# Variants of a Minibinder for an ABM Domain-Containing Protein

Target, ABM domain-containing protein: MICLAVTFVIKPASEDRAADCFRRLMEHSQSEPGCRMYLFHRCPTDPRKFFVYEQYDDEDALQAHNNSAHYAHYVRQELPPLVESVDLEKYVPL

Starting minibinder: SLSEEQRENIEELIAELEEMIEGIKELVEAIEEIDDEEEFAEAFEEAKGEIAIANYIVQMVLIAAEGNPREIKREAYELKDRLEEFYEELEELQ

Structure prediction before any mutation:
């Protein structure tokens, strides 16, 4: 099982557009057969900060996510003009 | 070992990342020529966002490639190194 914790910092004034983008990305990702968890969160004290927790069955499931049409559309196309920084950390279950 | 389809999917994603990185190269080169302070700041933030997302995607590929052939991992690491160089170059322009 692959567990990913990802924090996005969004450019000022782009927060609502990013939230809409993240919501749609989340809806599509949650439909992936090998995606066990995909939940976006918005920081209550910093409107520019978003967090997603992701879980995949294995490397093949993550590769399917990376090759998905919704990943191409939302991550590769829509996010770059909205994002200031991204931090990714990999975890394993206890 | 990977199926032919899985290998083709990974190589397709690598090719898309290469296109994205080529766009980053062009953007960074253009920034070096900008004299107007407002135009510079806008292009600088655009380049930061493009680099951040491209680096995130490369990390996702590397995690998914853990069980993949060494040559695919090498290609992804080369892309990561190029992105780090562009990030450093961008910071030097500040």
């Amino acid at each position: 099982m692959i567990c990913l914790a990802v924090t996005f910092v969004i450019k000022p004034a782009s927060e609502d557009r990013a939230a809409d983008c993240f919501r749609r990305l989340m809806e599509h990702s949650q439909s992936e057969p090998g995606c066990r968890m995909y939940l976006f969160h918005r920081c209550p004290t910093d409107p520019r900060k978003f967090f997603v927790y992701e879980q995949y069955d294995d490397e093949d499931a993550l590769q399917a996510h990376n090759n998905s049409a919704h990943y191409a559309h939302y991550v590769r196309q829509e996010l770059p003009p909205l994002v200031e920084s991204v931090d990714l950390e990999k975890y394993v279950p206890l | 070992s990977l199926s032919e389809e899985q290998r083709e999917n990974i190589e397709e994603l690598i090719a898309e990342l290469e296109e994205m990185i080529e766009g980053i190269k062009e953007l960074v080169e253009a920034i070096e020529e900008i004299d107007d302070e407002e135009e510079f700041a806008e292009a600088f933030e655009e380049a930061k966002g493009e680099i951040a997302i491209a680096n995130y995607i490369v990390q996702m590929v590397l995690i998914a490639a853990e069980g993949n052939p060494r040559e695919i991992k090498r290609e992804a690491y080369e892309l990561k190194d190029r992105l780090e160089e562009f990030y450093e170059e961008l910071e030097e322009l500040q």

The structures and binding effects described here are all computed predictions, which only experiments could confirm.

## 1. L13F/E45Y

Problem: In the starting design, the best so far, L13 on helix 1 rests against the target's N66. E45 on helix 2 makes a backbone hydrogen bond to K11 and sits near E84, a like charge. What happens with L13F/E45Y?

Solution: The variant is predicted to bind more weakly, so the start stays the best design. F13 touches N66, Y71 and R76, while Y45 touches K11 and E84 and hydrogen-bonds to E84. N9's backbone hydrogen bond to N67 disappears. The added contacts don't explain the drop; that lost bond may contribute.

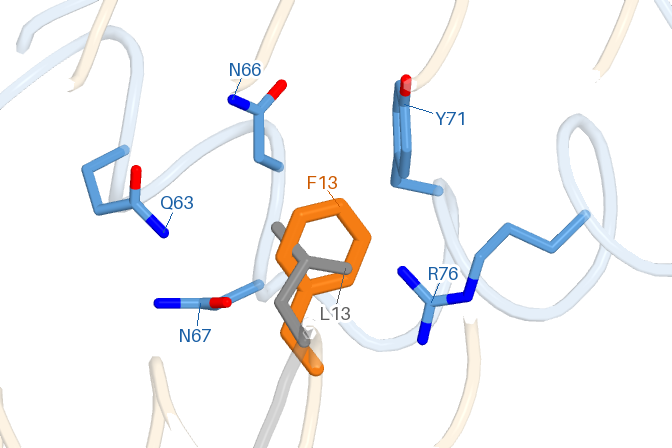
Close-up of L13F, with the old side chain gray, the new one orange and the target's Q63, N66, N67, Y71 and R76 blue. Only one of the repeated predictions is pictured each time, with dashes for its possible hydrogen bonds; the description keeps to bonds found in a majority of the models.

## 2. I57W/A64R

Problem: Both positions are on helix 2. I57 lies against the target's Y71, V75 and R76, and the small A64 against L62 and Q63. Can I57W/A64R improve on the best design so far?

Solution: This variant is less likely to bind, by the model, and is not kept. R64 gains a salt bridge with E59 and hydrogen bonds to Q63 and N66, but W57 keeps only R76. On helix 1, I10 and L13 lose their contacts and N9 its backbone bond. The new polar pairing probably doesn't repay those losses.

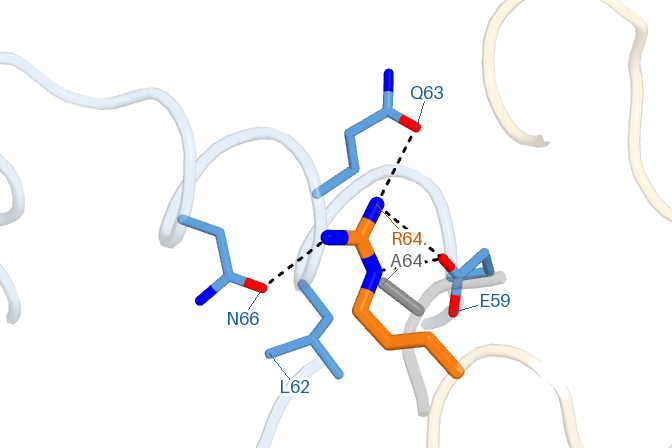
Close-up of A64R beside the target's E59, L62, Q63 and N66.

## 3. Y56I/M60V

Problem: Helix 2 places Y56 against the target's V6, F8, V75, V86 and L88. One turn on, M60 touches L4 and L88, and its backbone hydrogen-bonds to N66. What do the smaller side chains of Y56I/M60V do?

Solution: The swaps are predicted to impair binding severely, and the best design so far is unchanged. I56 reaches only V86 and L88, while V60 touches L62 and N66 and gives up L4 and L88. Smaller side chains probably cover less of this greasy surface, though the pair doesn't show which swap costs more.

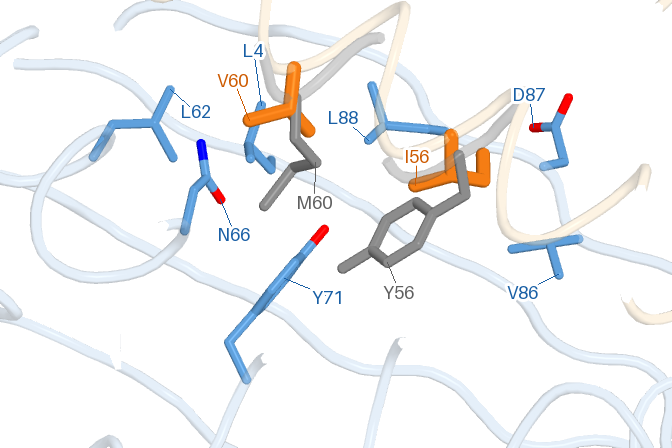
Close-up of Y56I and M60V with the target's L4, L62, N66, Y71, V86, D87 and L88.

## 4. A52V/I53R

Problem: A52 on helix 2 touches the target's S85. Its neighbor I53 sits among V75, L79, P80 and V83. Does A52V/I53R suit this region?

Solution: The modelled interface deteriorates sharply: the model finds no placement it trusts, so there are no new contacts to read. The swaps are dropped. A likely reason is that arginine brings a positive charge to a mostly greasy site, but A52V may also contribute.

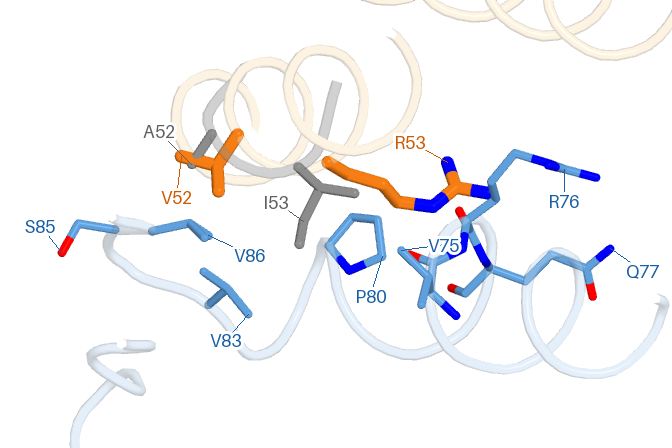
Close-up of I53R and A52V, the variant laid onto the earlier design's pose, with the target's V75, R76, Q77, P80, V83, S85 and V86.

## 5. I57Q/I63L

Problem: I57 touches the target's Y71, V75 and R76. Further along helix 2, I63 touches I2, L62 and K90. How does I57Q/I63L compare with the best design so far?

Solution: It is predicted to diminish binding, so neither swap is carried forward. Q57 keeps Y71 and R76 but loses V75. L63 keeps K90 and trades I2 and L62 for L4 and L88. Glutamine's polarity is probably a poorer match for V75, though the leucine swap can't be cleared.

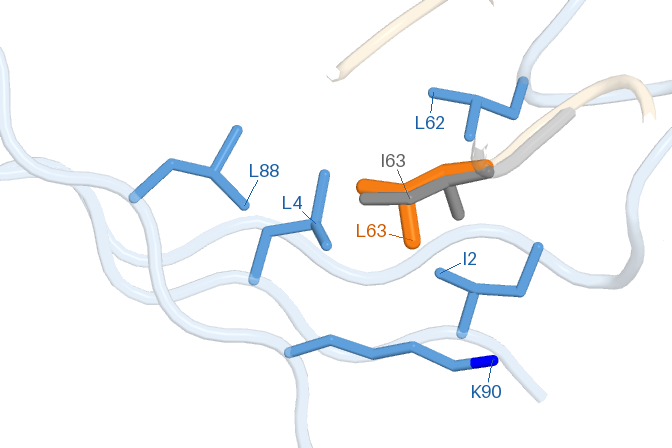
Close-up of I63L with the target's I2, L4, L62, L88 and K90.

## 6. I53L/I57P

Problem: I53 and I57 are one turn apart on helix 2, the first touching the target's V75, L79, P80 and V83, the second Y71, V75 and R76. What follows from I53L/I57P?

Solution: The variant is much less likely to bind, by the model, and the best design stands. L53 gains F8 but loses V75, and P57 keeps only Y71. The backbone hydrogen bonds of N9 to N67 and M60 to N66 vanish too. Proline tends to disrupt helices, which may account for much of this.

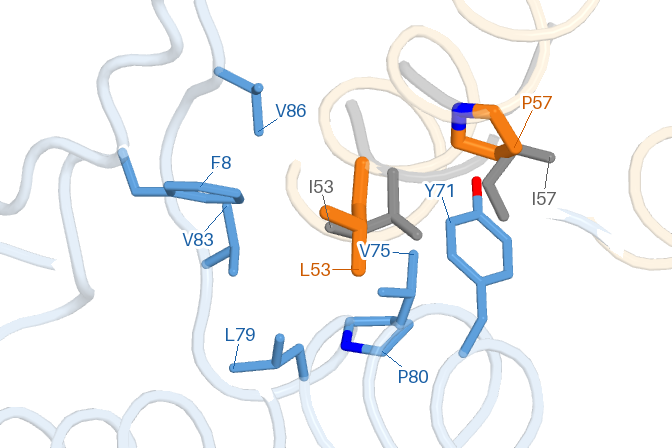
Close-up of I53L and I57P with the target's F8, Y71, V75, L79, P80, V83 and V86.

## 7. E50Y/Y56F

Problem: E50 on helix 2 has only a marginal contact with the target's P80. Y56 lies against V6, F8, V75, V86 and L88. Does E50Y/Y56F help?

Solution: The variant is predicted to bind more tightly. It becomes the best design so far, and both swaps are carried forward. Y50 now rests on P80 and P81, while F56 keeps every contact of the old tyrosine. An aromatic ring against the two prolines is a plausible source of the gain, though the swaps aren't tested apart.

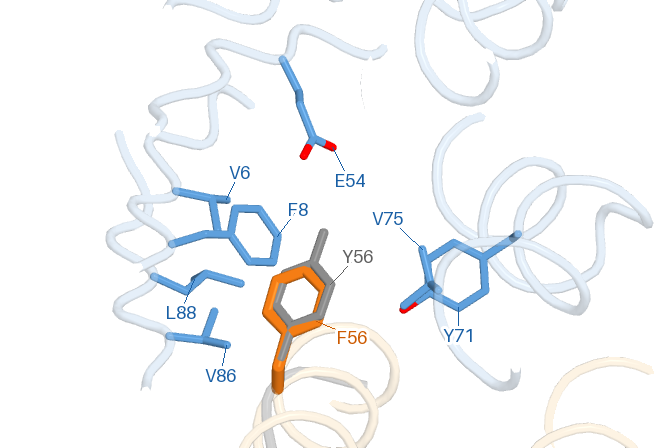
Close-up of Y56F with the target's V6, F8, E54, Y71, V75, V86 and L88.

## 8. R7Q/I53F

Problem: On helix 1, R7 has no steady contact with the target. On helix 2, I53 touches V75, L79, P80 and V83. Can R7Q/I53F improve the new best design?

Solution: It is predicted to bind far more weakly, and it is set aside. F53 keeps all the old contacts and adds F8, so its own contacts don't explain the result. Elsewhere, Q6 loses Q63, N9 its backbone bond to N67, and F56 its contact with V75. The larger ring may disturb its surroundings.

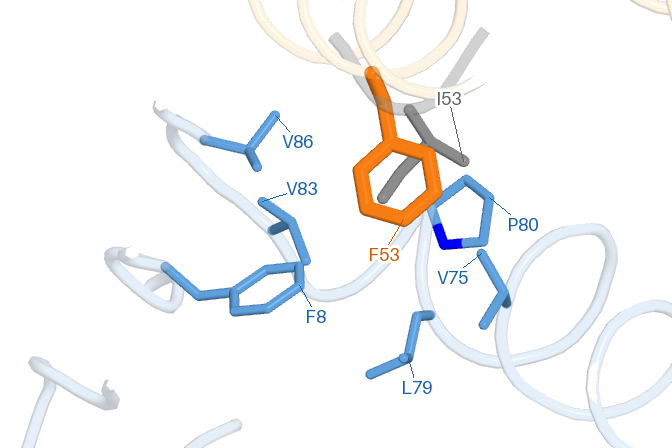
Close-up of I53F with the target's F8, V75, L79, P80, V83 and V86.

## 9. A52P/M60T

Problem: In the best design so far, A52 sits loosely near the target's E84, S85 and V86. M60 touches L4 and L88 and makes a backbone hydrogen bond to N66. What does A52P/M60T change?

Solution: The modelled interface deteriorates markedly, and neither swap is kept. T60 still hydrogen-bonds to N66 but leaves L4 and L88, while P52 touches S85. L13 gains N67, but Q6 loses Q63 and I53 loses L79. Threonine is shorter and more polar than methionine, a likely part of the cost; proline within a helix may be another.

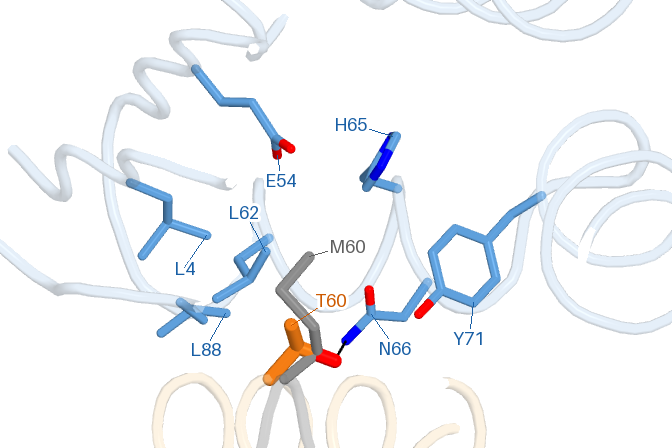
Close-up of M60T with the target's L4, E54, L62, H65, N66, Y71 and L88.

## 10. E16Q/Y50K

Problem: E16 on helix 1 forms a salt bridge with the target's R76. Y50, brought in with the current best design, rests on P80 and P81. Are their charge and aromatic ring needed?

Solution: With E16Q/Y50K, the binder is less likely to bind, by the model, so the best design keeps E16 and Y50. Q16 still touches and hydrogen-bonds to R76, but without the charge pairing. K50 is only loosely near P80, and Q6 loses its contacts with Q63. Losing the salt bridge and the ring plausibly both matter.

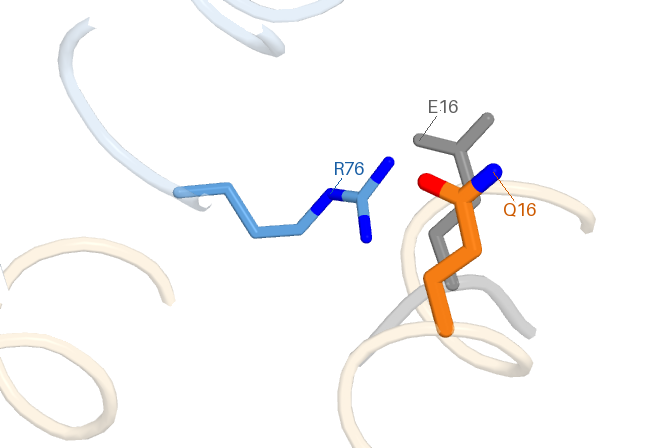
Close-up of E16Q with the target's R76.

## 11. L13I/I53N

Problem: L13 touches the target's N66 from helix 1, and I53 meets V75, L79, P80 and V83 from helix 2. How does L13I/I53N fare against the best design so far?

Solution: It is predicted to impair binding and goes no further. I13 adds N67 to its contact with N66, but N53 keeps only P80. Q6 loses Q63, and N9 its backbone bond to N67. Asparagine is polar, so it is probably a poor replacement for isoleucine in this greasy spot.

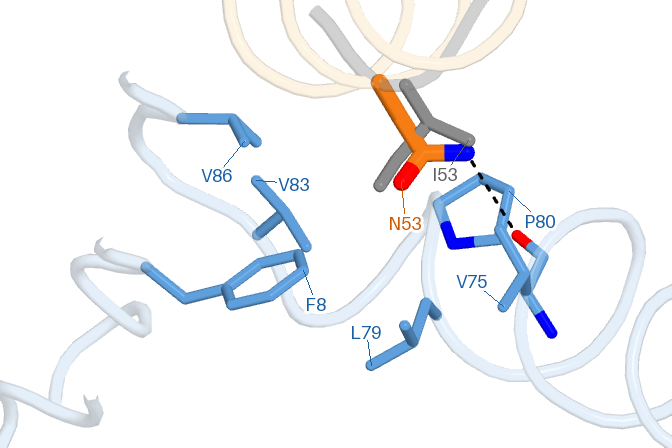
Close-up of I53N with the target's F8, V75, L79, P80, V83 and V86.

## 12. Y50E/E66Q

Problem: Y50 rests on the target's P80 and P81. E66, in the loop after helix 2, lies loosely near E59, which is also negative. What does Y50E/E66Q do to the best design so far?

Solution: The variant is predicted to bind more weakly, so Y50 and E66 stay. E50 retains P80 but not P81. Q66 makes a firmer contact with E59, yet Q6 loses its contacts with Q63. The loss of the aromatic ring beside the prolines is a likely contributor.

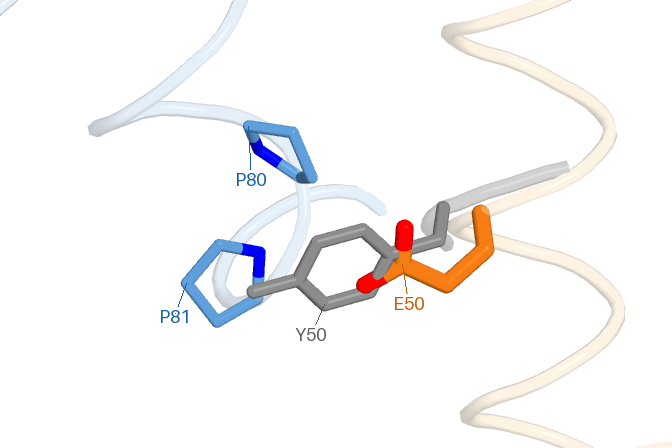
Close-up of Y50E with the target's P80 and P81.

## 13. Q6Y/Y50L

Problem: Near the start of helix 1, Q6 hydrogen-bonds to the target's D60 and, through its backbone, to Q63. Y50 covers P80 and P81. Would Q6Y/Y50L serve better?

Solution: No; this pair is predicted to diminish binding, and the best design is unchanged. Y6 still touches D60 and Q63 but without the hydrogen bonds, and L50 reaches only P80. N9 loses its backbone bond to N67, and I53 loses V75 and L79. Leucine is greasy but not aromatic, which may make it a lesser partner for the prolines.

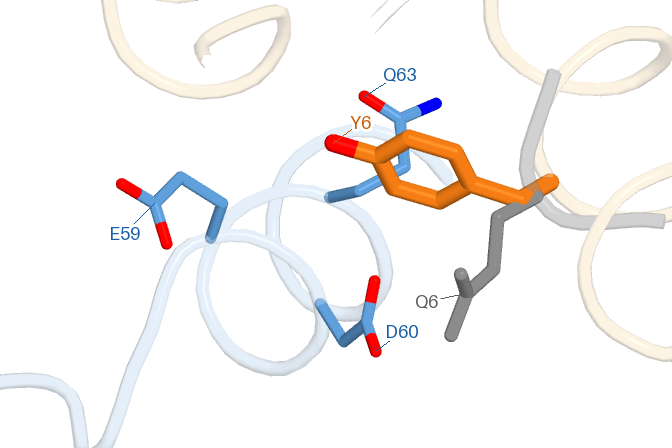
Close-up of Q6Y with the target's E59, D60 and Q63.

## 14. I63Q/A64H

Problem: I63 now touches the target's I2, L62, L88 and K90, and A64 touches L62 and Q63. What happens when both become polar in I63Q/A64H?

Solution: Predicted binding is essentially unchanged, so the swaps are not adopted. H64 hydrogen-bonds to E59 and N66, while Q63 of the binder keeps only K90. M60 gains contacts with L62 and N66, but I10, I53 and I57 each lose one. The histidine's polar contacts may offset the lost greasy ones.

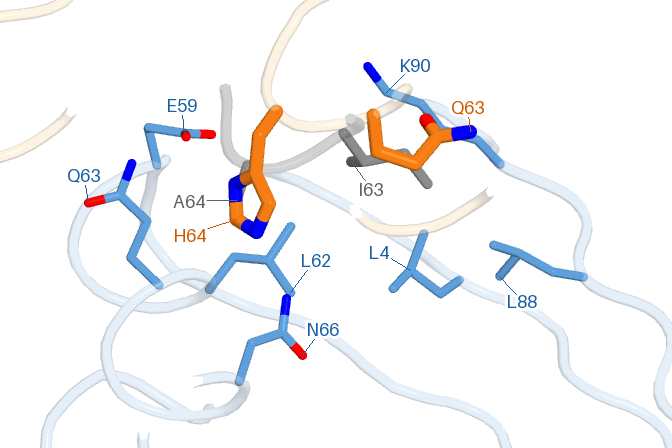
Close-up of A64H and I63Q with the target's L4, E59, L62, Q63, N66, L88 and K90.

## 15. I10V/F56L

Problem: I10 on helix 1 touches the target's Q63. F56 on helix 2 faces V6, F8, V75, V86 and L88. Does trimming both, as I10V/F56L, matter?

Solution: The model sees no clear difference, and the best design so far keeps I10 and F56. V10 still touches Q63, and L56 holds F8, V86 and L88 but loses V6 and V75. Q6 also loses its contacts with Q63. Leucine is still greasy and fairly large, which may be why it is tolerated.

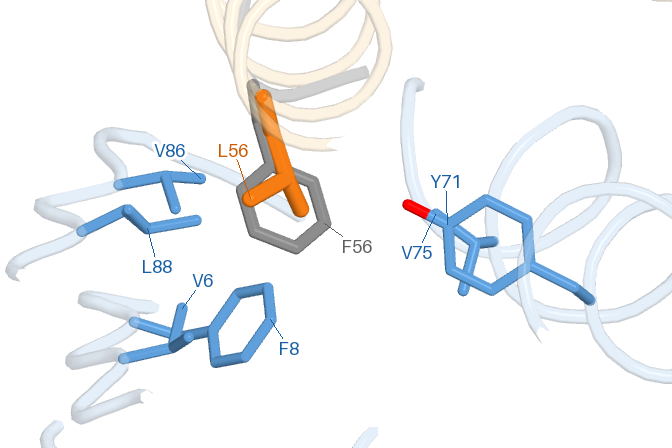
Close-up of F56L with the target's V6, F8, Y71, V75, V86 and L88.

## 16. G49V/A64L

Problem: G49 on helix 2 lies loosely near the target's P80 and V83, and A64 touches L62 and Q63. Is there room for G49V/A64L?

Solution: The variant is far less likely to bind, by the model, which settles on no reliable placement. The swaps are rejected, and no contacts can be compared. Both add greasy bulk, and leucine lacks the polar group that histidine offers at position 64. Either swap could be responsible.

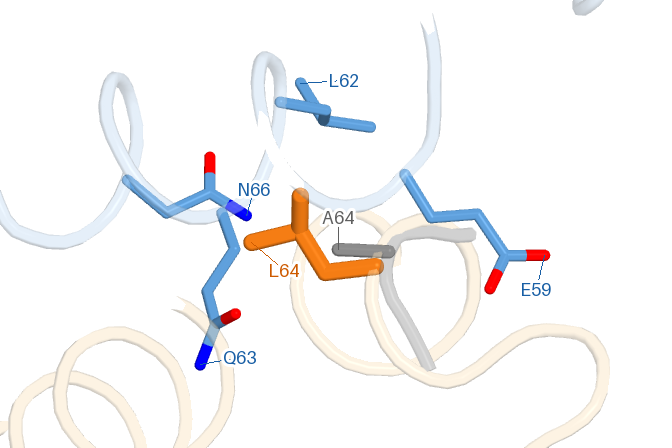
Close-up of A64L, the variant laid onto the earlier design's pose, with the target's E59, L62, Q63 and N66.

## 17. L13F/A64S

Problem: L13F returns, now in the current best design and alongside A64S. L13 touches the target's N66, and A64 touches L62 and Q63. Does the new pairing change the picture?

Solution: The variant is predicted to boost binding and becomes the best design, with both swaps kept. F13 touches N66 and Y71, and S64 keeps L62. Some contacts are lost: Q6's backbone bond to Q63, I53 with L79, and I57 with Y71. The phenylalanine's aromatic contact with Y71 may help, but A64S could share the credit.

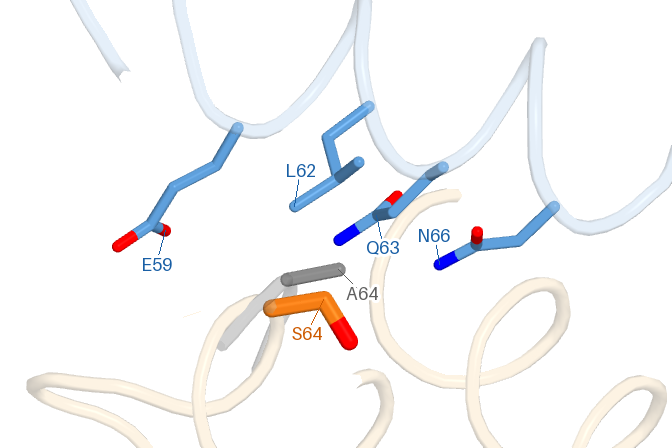
Close-up of A64S with the target's E59, L62, Q63 and N66.

## The final design

The overall best design carries L13F, E50Y, Y56F and A64S, and is predicted to bind better than the start: SLSEEQRENIEEFIAELEEMIEGIKELVEAIEEIDDEEEFAEAFEEAKGYIAIANFIVQMVLISAEGNPREIKREAYELKDRLEEFYEELEELQ

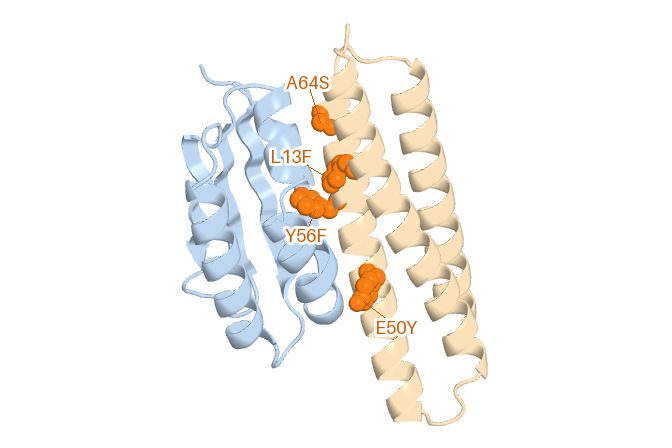
The whole final complex, target pale blue and binder pale orange, with the side chains that differ from the start as orange spheres.

## What this target wants from a binder

The predictions favor a greasy stripe along the binder's helix 2. Position 53 faces the target's V75, P80 and V83, and isoleucine is the best choice seen: arginine, leucine, phenylalanine and asparagine all came in losing pairs. Position 56 wants a large greasy side chain against V6, V75, V86 and L88. Phenylalanine serves well and leucine seems tolerated, while isoleucine appeared in a much weaker pair. M60, against L4 and L88, is best left alone, as is I57. I63 is less clear, since glutamine there, paired with A64H, made little difference.

At position 50, tyrosine suits the target's P80 and P81; lysine, glutamate and leucine all accompanied weaker predictions. At position 64, serine works in the final design, and histidine is tolerated beside I63Q.

Helix 1 contributes polar contacts. E16 suits the positive R76, and Q6 can hydrogen-bond to D60. N9's backbone bond to N67 is worth watching: every variant modelled without it is predicted to bind more weakly, although that is an association, not proof. Position 13 accepts phenylalanine in the final design, but not alongside E45Y in the starting one.

The predictions advise against proline within helix 2, charged or polar groups at position 53, and added bulk at positions 49 and 52. Because swaps were made in pairs, these remain leads to test one at a time.